The target was a bacterial DUF3052 domain-containing protein.

Target sequence: MIVLFVTERHGLQARLDEVRRGMAQDGGFWVAWPKRASKVPTDITDDVVREVALPSGLVDNKVCAIDEIWSGLRLVIRRENRRPAE

Starting nanobody, numbered sequentially along the chain: QVQLQESGGGLVQPGGSLRLSCAASGFTSDYFGESWVRQAPGEGREWVSRIWVIIGITYYADSVKGRFTIARDNVKNTLYLLMDSLKSDDTAVYYCAREVFDLEKVKPKTYWGQGTQVTVSS

The predicted pose of the binder on its target:
Amino acid sequence: MIVLFVTERHGLQARLDEVRRGMAQDGGFWVAWPKRASKVPTDITDDVVREVALPSGLVDNKVCAIDEIWSGLRLVIRRENRRPAE
Amino acid sequence: QVQLQESGGGLVQPGGSLRLSCAASGFTSDYFGESWVRQAPGEGREWVSRIWVIIGITYYADSVKGRFTIARDNVKNTLYLLMDSLKSDDTAVYYCAREVFDLEKVKPKTYWGQGTQVTVSS
Repeated sequence: MIVLFVTERHGLQARLDEVRRGMAQDGGFWVAWPKRASKVPTDITDDVVREVALPSGLVDNKVCAIDEIWSGLRLVIRRENRRPAE
Repeated sequence: QVQLQESGGGLVQPGGSLRLSCAASGFTSDYFGESWVRQAPGEGREWVSRIWVIIGITYYADSVKGRFTIARDNVKNTLYLLMDSLKSDDTAVYYCAREVFDLEKVKPKTYWGQGTQVTVSS
């Protein structure tokens, strides 16, 4: 299981697709992005992460604050898209 | 087995300089921050400096701003603290720390080194 720390929307879907290809069907991974209040430049929000993840068949099932800069959410394979472990 | 090992401490006169090093081994790639934390005898821990390693943002305590510099060498997997214009108040054990996101507990976890003594005395 891994955490992706990201700041830019550009190219994010390809990174999510790559992680998706290697993950267990009942697994998950985290995406972290800078909070609005941190003032770190970013075009990523929680809604952006959800939007970018959907074409890869991923949905979030948990959200948290990591620290004063980073927020995170956990992505999993949508239940209807899961296959038995190979 | 994860390890953080500090080095570079010692005895130095006021106004002197030191460079602390912290070598990391055995970690996975999931860390997001590294820090220097000091503790003087009978005192609590003071966060001296931190670097958010992915975005390069740094923090310094007011007591060390302009005198200390945090830096990282990614090739050597080593964190540094460059200390200039040292004062007697800087005498402490200096610990490096690495912050990871604990996926099981869904919160940050801090790994600590064993510390290196810095003594500033005339």

All structures and effects on binding were computed with a model rather than measured.

## W52K in CDR2

With W52K, the nanobody was predicted to bind worse than the starting design. Trp52 had hydrogen-bonded to target Asp67 and rested against Glu68 and Ile69, whereas the mutant could not be placed reliably. A flexible cation was apparently no substitute for the indole, even beside two acidic residues.

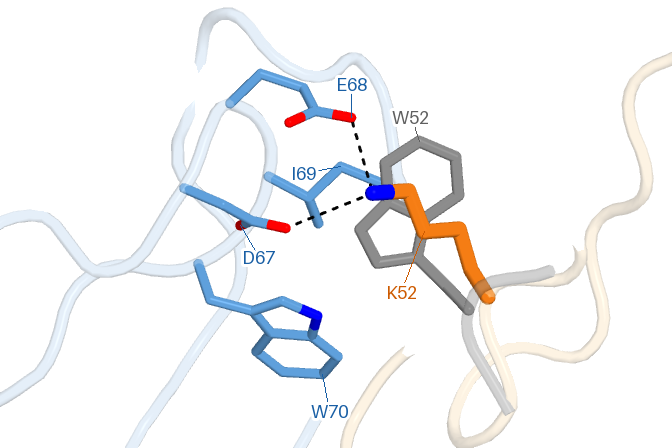
W52K beside target Asp67, Glu68, Ile69 and Trp70, with the old side chain gray, the new one orange and target residues blue. Here and below, any dashes link polar atoms that lie close in one sampled model; the description keeps to bonds found in a majority of the models.

## L103F in CDR3

For L103F, the prediction was better binding, and this mutant became the current lead. Leu103 had contacted target Met1, Val3 and Trp30; phenylalanine kept the latter two and reached Ile66, probably filling this nonpolar patch more fully. Binder Asp30 also met target Phe5, while binder Phe101 and Pro108 gave up contacts within the patch.

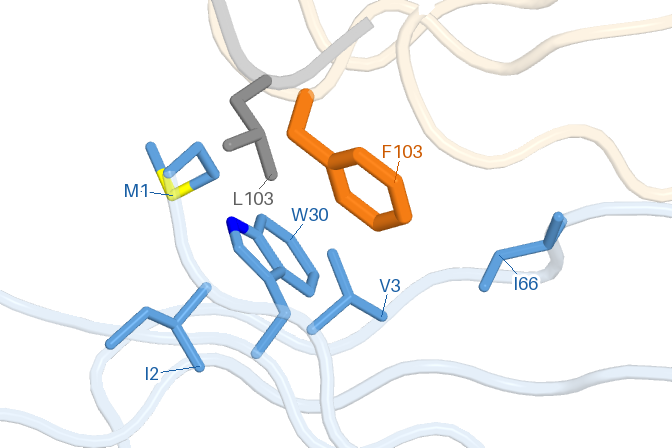
L103F among target Met1, Ile2, Val3, Trp30 and Ile66.

## R50T in CDR2

R50T yielded a binder expected to hold the target far less firmly than the current lead. Arg50 had formed salt bridges with target Asp67 and Glu68, which a short, neutral threonine cannot make. No dependable complex emerged.

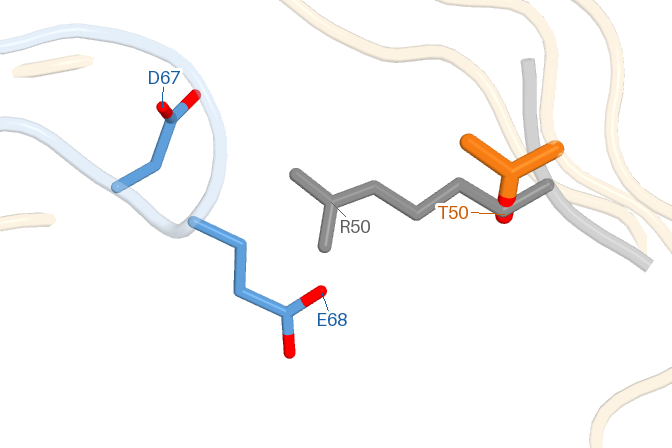
R50T near target Asp67 and Glu68.

## R50N in CDR2

The computed effect of R50N was, in short, a large loss of binding. Its placement on the target was uncertain, suggesting that a small polar amide could not replace the ionic pairing of Arg50 with target Asp67 and Glu68.

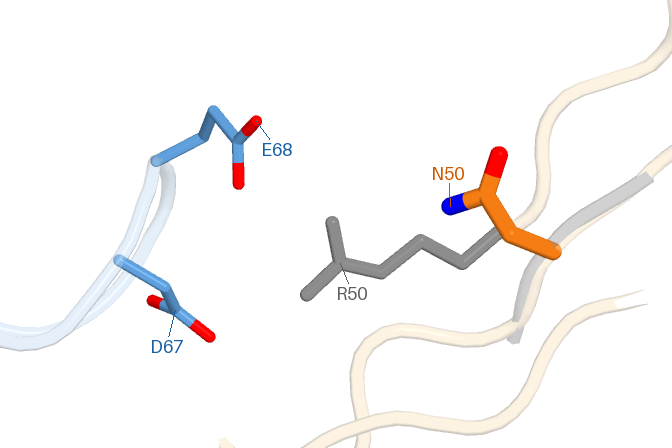
R50N overlaid on the earlier design's pose, with target Asp67 and Glu68.

## I54D in CDR2

I54D was notable for severely impairing predicted binding. Ile54 had lain against target Phe5 and Trp70, and the mutant had no well-defined binding mode. Burying a carboxylate against these aromatic rings would probably cost hydration with little in return.

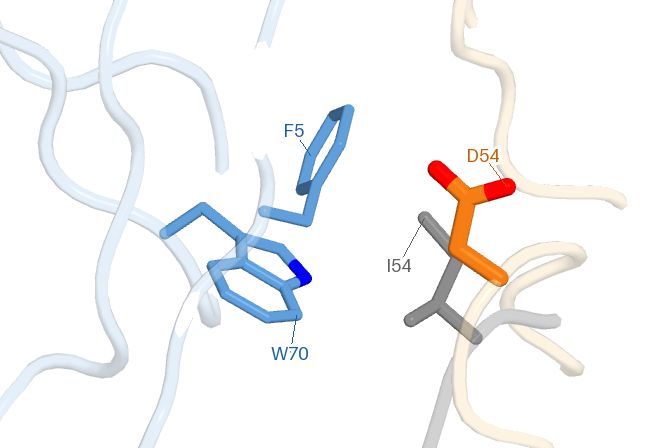
I54D beside target Phe5 and Trp70.

## I57R in CDR2

When I57R was introduced, modelled binding became far better, and the mutation joined L103F in the current lead. Ile57 had only grazed target Val40 and Ile69; arginine packed against Ile69 and hydrogen-bonded to the Ser38 backbone. CDR1 contacts also changed: binder Tyr31 engaged target Phe5 and Ile66 and hydrogen-bonded to Asp67, taking over from binder Asp30 and Phe32. Either set of changes could have contributed.

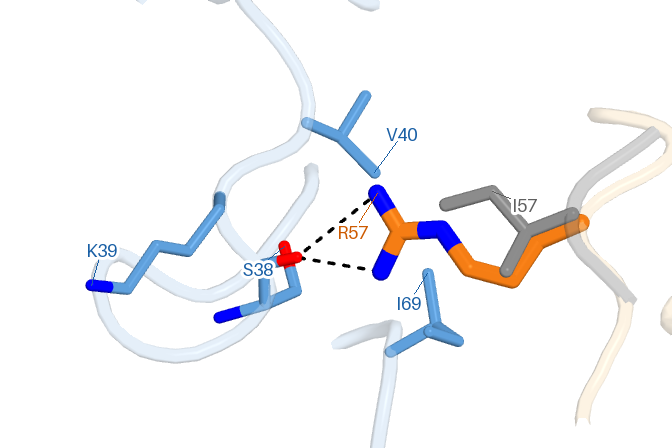
I57R with target Ser38, Lys39, Val40 and Ile69.

## R50H in CDR2

For R50H, the prediction was far worse binding, and no reliable complex was obtained. Arg50 made only marginal contact with target Asp67 and Glu68 in the current lead, so direct contacts did not explain the size of the loss. Histidine, being mostly neutral, may have forfeited a longer-range attraction.

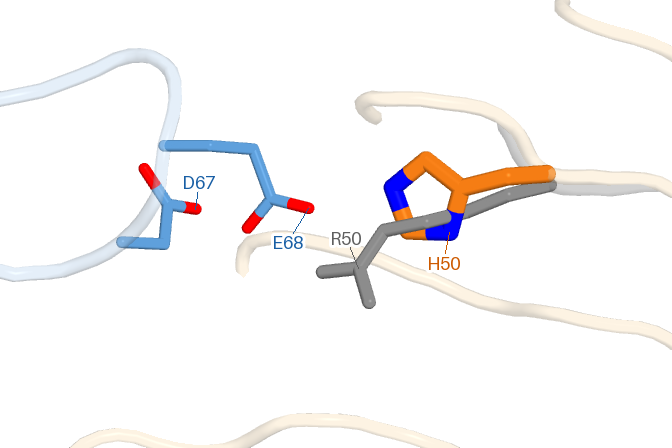
R50H superimposed on the earlier design's pose, near target Asp67 and Glu68.

## G33S in CDR1

G33S produced a binder predicted to grip the target more firmly, and it was carried forward with L103F/I57R. Neither glycine nor serine touched the target consistently, although binder Ile55 gained contact with target Val40. The benefit was presumably indirect, perhaps because serine restricted the flexibility of the loop.

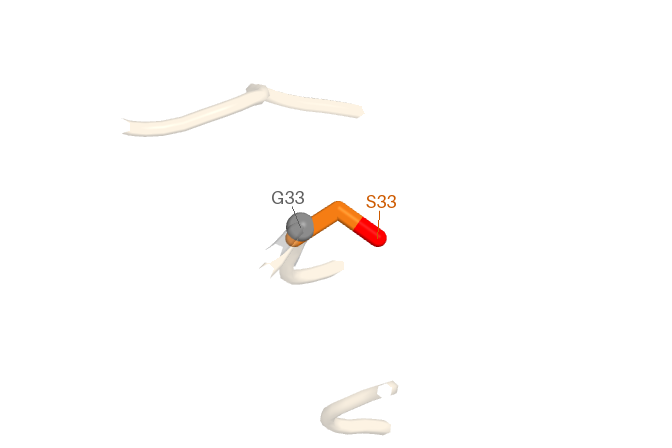
G33S, with no target residue close enough to be drawn.

## Y31T in CDR1

The computed verdict on Y31T was much weaker binding. Tyr31 had contacted target Phe5, Ile66, Asp67 and Trp70, with a hydrogen bond to Asp67. Threonine retained a hydroxyl but made no stable contact, probably for lack of reach. Binder Phe32 took up the nonpolar contacts without making good the loss.

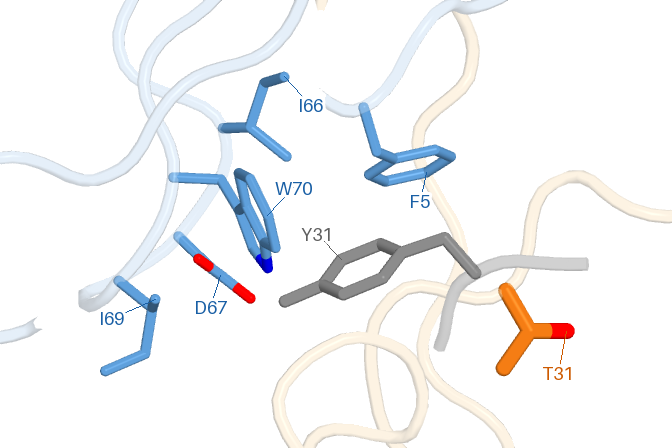
Y31T with target Phe5, Ile66, Asp67, Ile69 and Trp70.

## E104R in CDR3

E104R was of interest because it sharply reduced predicted binding. Glu104 had touched only target Met1, yet the mutant could not be positioned with confidence. That contact explained little, and the charge reversal or added bulk may have been responsible.

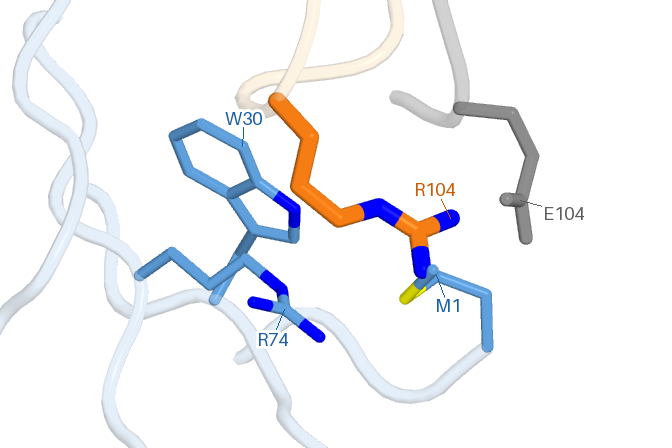
E104R overlaid on the earlier design's pose, with target Met1, Trp30 and Arg74.

## R50G in CDR2

With R50G, the nanobody was expected to bind far worse than the current lead. Removing the side chain eliminated a salt bridge to target Glu68 and left the complex poorly defined, again pointing to a need for positive charge here.

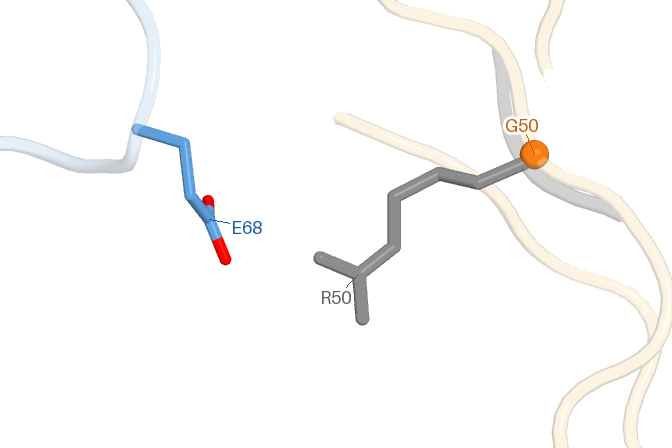
R50G placed on the earlier design's pose, beside target Glu68.

## Y31G in CDR1

For Y31G, the prediction was a steep drop in binding. Glycine preserved neither the packing of Tyr31 nor its hydrogen bond to target Asp67, and binder Phe103 lost target Ile66. Binder Phe32 picked up target Phe5 and Ile66, and binder Arg50 paired with target Asp67, but these gains evidently fell short.

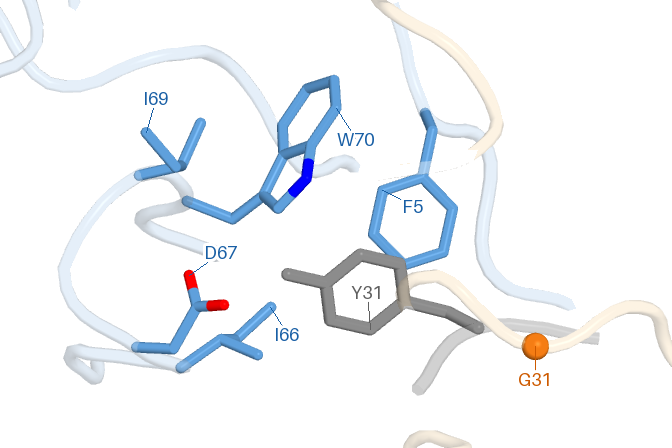
Y31G with target Phe5, Ile66, Asp67, Ile69 and Trp70.

## W52M in CDR2

W52M gave a binder modelled to hold the target less firmly than the current lead. Methionine kept the contacts of Trp52 with target Glu68 and Ile69 and added Asp67, so lost partners were not the explanation. Together with W52K, this suggested a preference for a broad, rigid ring.

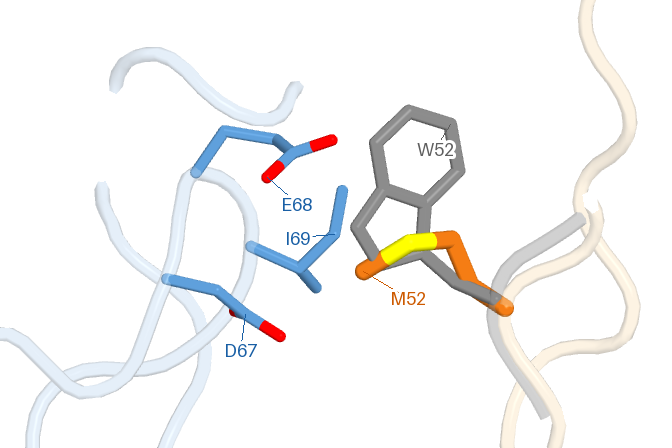
W52M beside target Asp67, Glu68 and Ile69.

## I55M in CDR2

The predicted effect of I55M was, in a word, unfavorable. Both side chains contacted target Val40 and Trp70, leaving no clear structural cause. Branched isoleucine may have fitted more snugly than flexible methionine.

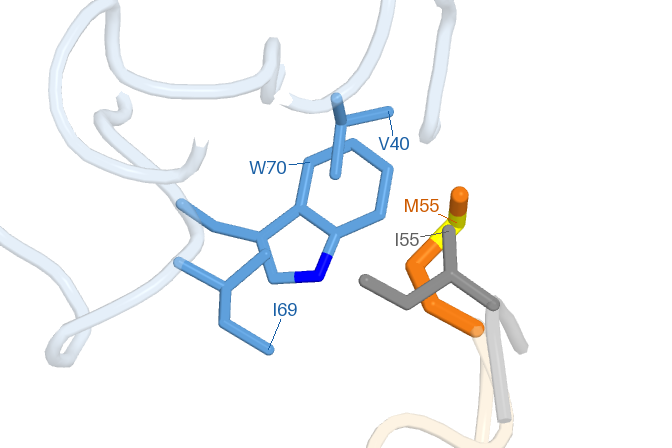
I55M near target Val40, Ile69 and Trp70.

## F101W in CDR3

F101W merited attention for lowering computed binding strength. Tryptophan met target Cys64 and Ile66 just as Phe101 had, while binder Tyr31 lost its contact with target Ile66. The larger ring found no new partner and may have disturbed neighboring packing.

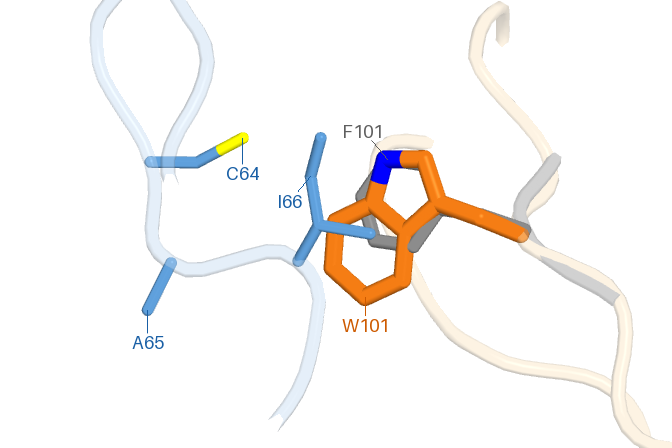
F101W against target Cys64, Ala65 and Ile66.

## F103M in CDR3

When F103M was made, predicted binding became far worse. Methionine still reached target Val3, Trp30 and Ile66, while binder Val106 lost target Trp30 and binder Trp52 gained a hydrogen bond to target Asp67. These shifts hardly explained so large a loss, but leucine had also trailed phenylalanine, suggesting that aromatic shape mattered beyond hydrophobicity.

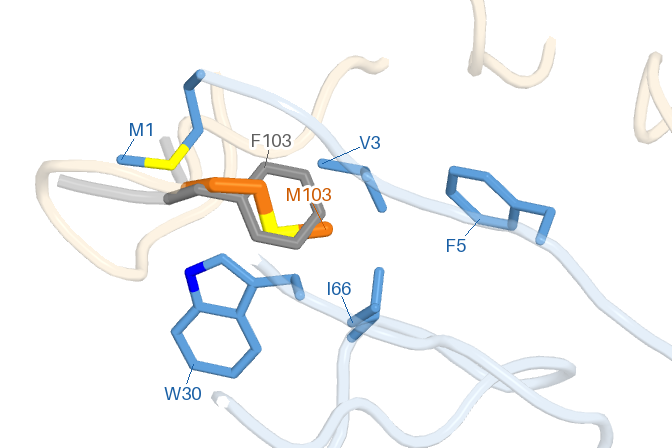
F103M among target Met1, Val3, Phe5, Trp30 and Ile66.

## F103A in CDR3

For F103A, the expectation was much poorer binding than the current lead. No credible bound arrangement was found, probably because a methyl group could not cover target Val3, Trp30 and Ile66 as the ring had.

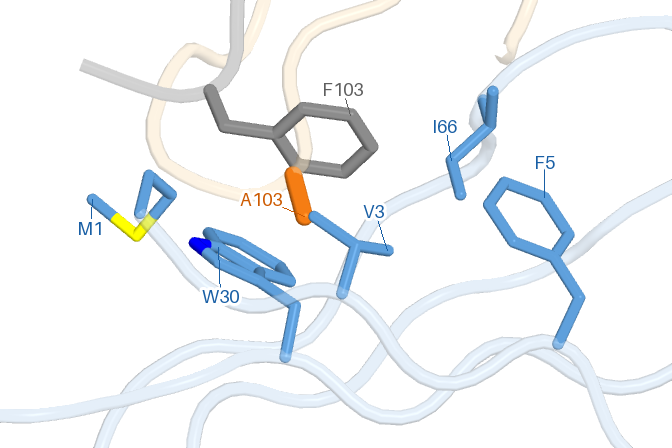
F103A overlaid on the earlier design's pose, with target Met1, Val3, Phe5, Trp30 and Ile66.

## R57T in CDR2

R57T yielded a binder predicted to grip about as firmly as the current lead, which was retained. Threonine kept the contact with target Ile69 but not the hydrogen bond to Ser38, and binder Tyr31 gained a hydrogen bond to target Trp70. The earlier benefit of I57R may therefore have owed more to replacing isoleucine with a polar residue than to arginine's charge or backbone bond.

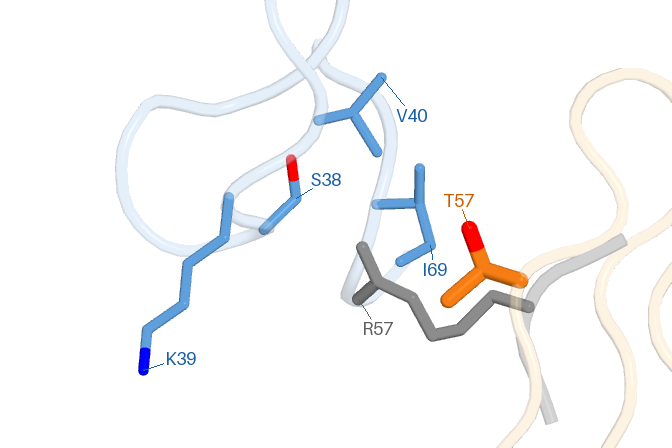
R57T with target Ser38, Lys39, Val40 and Ile69.

The best design overall was G33S/I57R/L103F, which had a confidently modelled interface and was predicted to bind far better than the start.

Final sequence: QVQLQESGGGLVQPGGSLRLSCAASGFTSDYFSESWVRQAPGEGREWVSRIWVIIGRTYYADSVKGRFTIARDNVKNTLYLLMDSLKSDDTAVYYCAREVFDFEKVKPKTYWGQGTQVTVSS

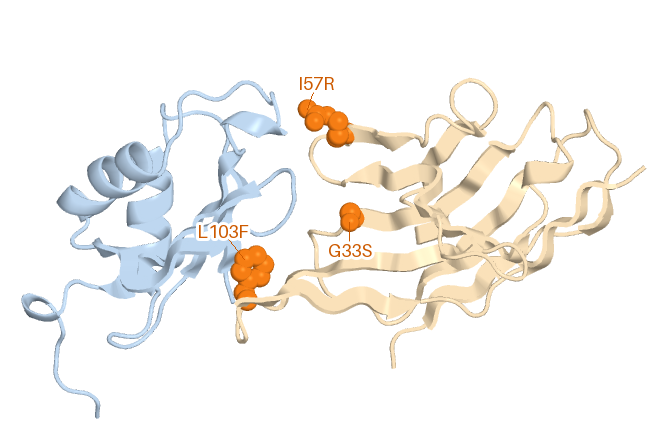
The final complex, with the target pale blue, the binder pale orange and the side chains of G33S/I57R/L103F as orange spheres.

The predictions favored a binder that covered the target's nonpolar strand residues with well-fitted rings and branched side chains. Binder Phe103 lay on target Val3, Trp30 and Ile66, and binder Tyr31 on target Phe5, Ile66 and Trp70, with a hydrogen bond to Asp67. Binder Ile54, Ile55 and Phe101 extended this surface. At the target's acidic Asp67–Glu68 loop, the preferred binder residues were Arg50, for which every replacement tried was far worse, and Trp52. Binder position 57 accepted polar arginine or threonine, and serine was favored over glycine at 33.

The predictions argued against removing the binder's positive charge at 50, losing a ring at 31, 52 or 103, and placing aspartate at 54 or arginine at 104. Even methionine at 55 and tryptophan at 101 were disfavored, suggesting that this target rewards side-chain shape as well as nonpolar character.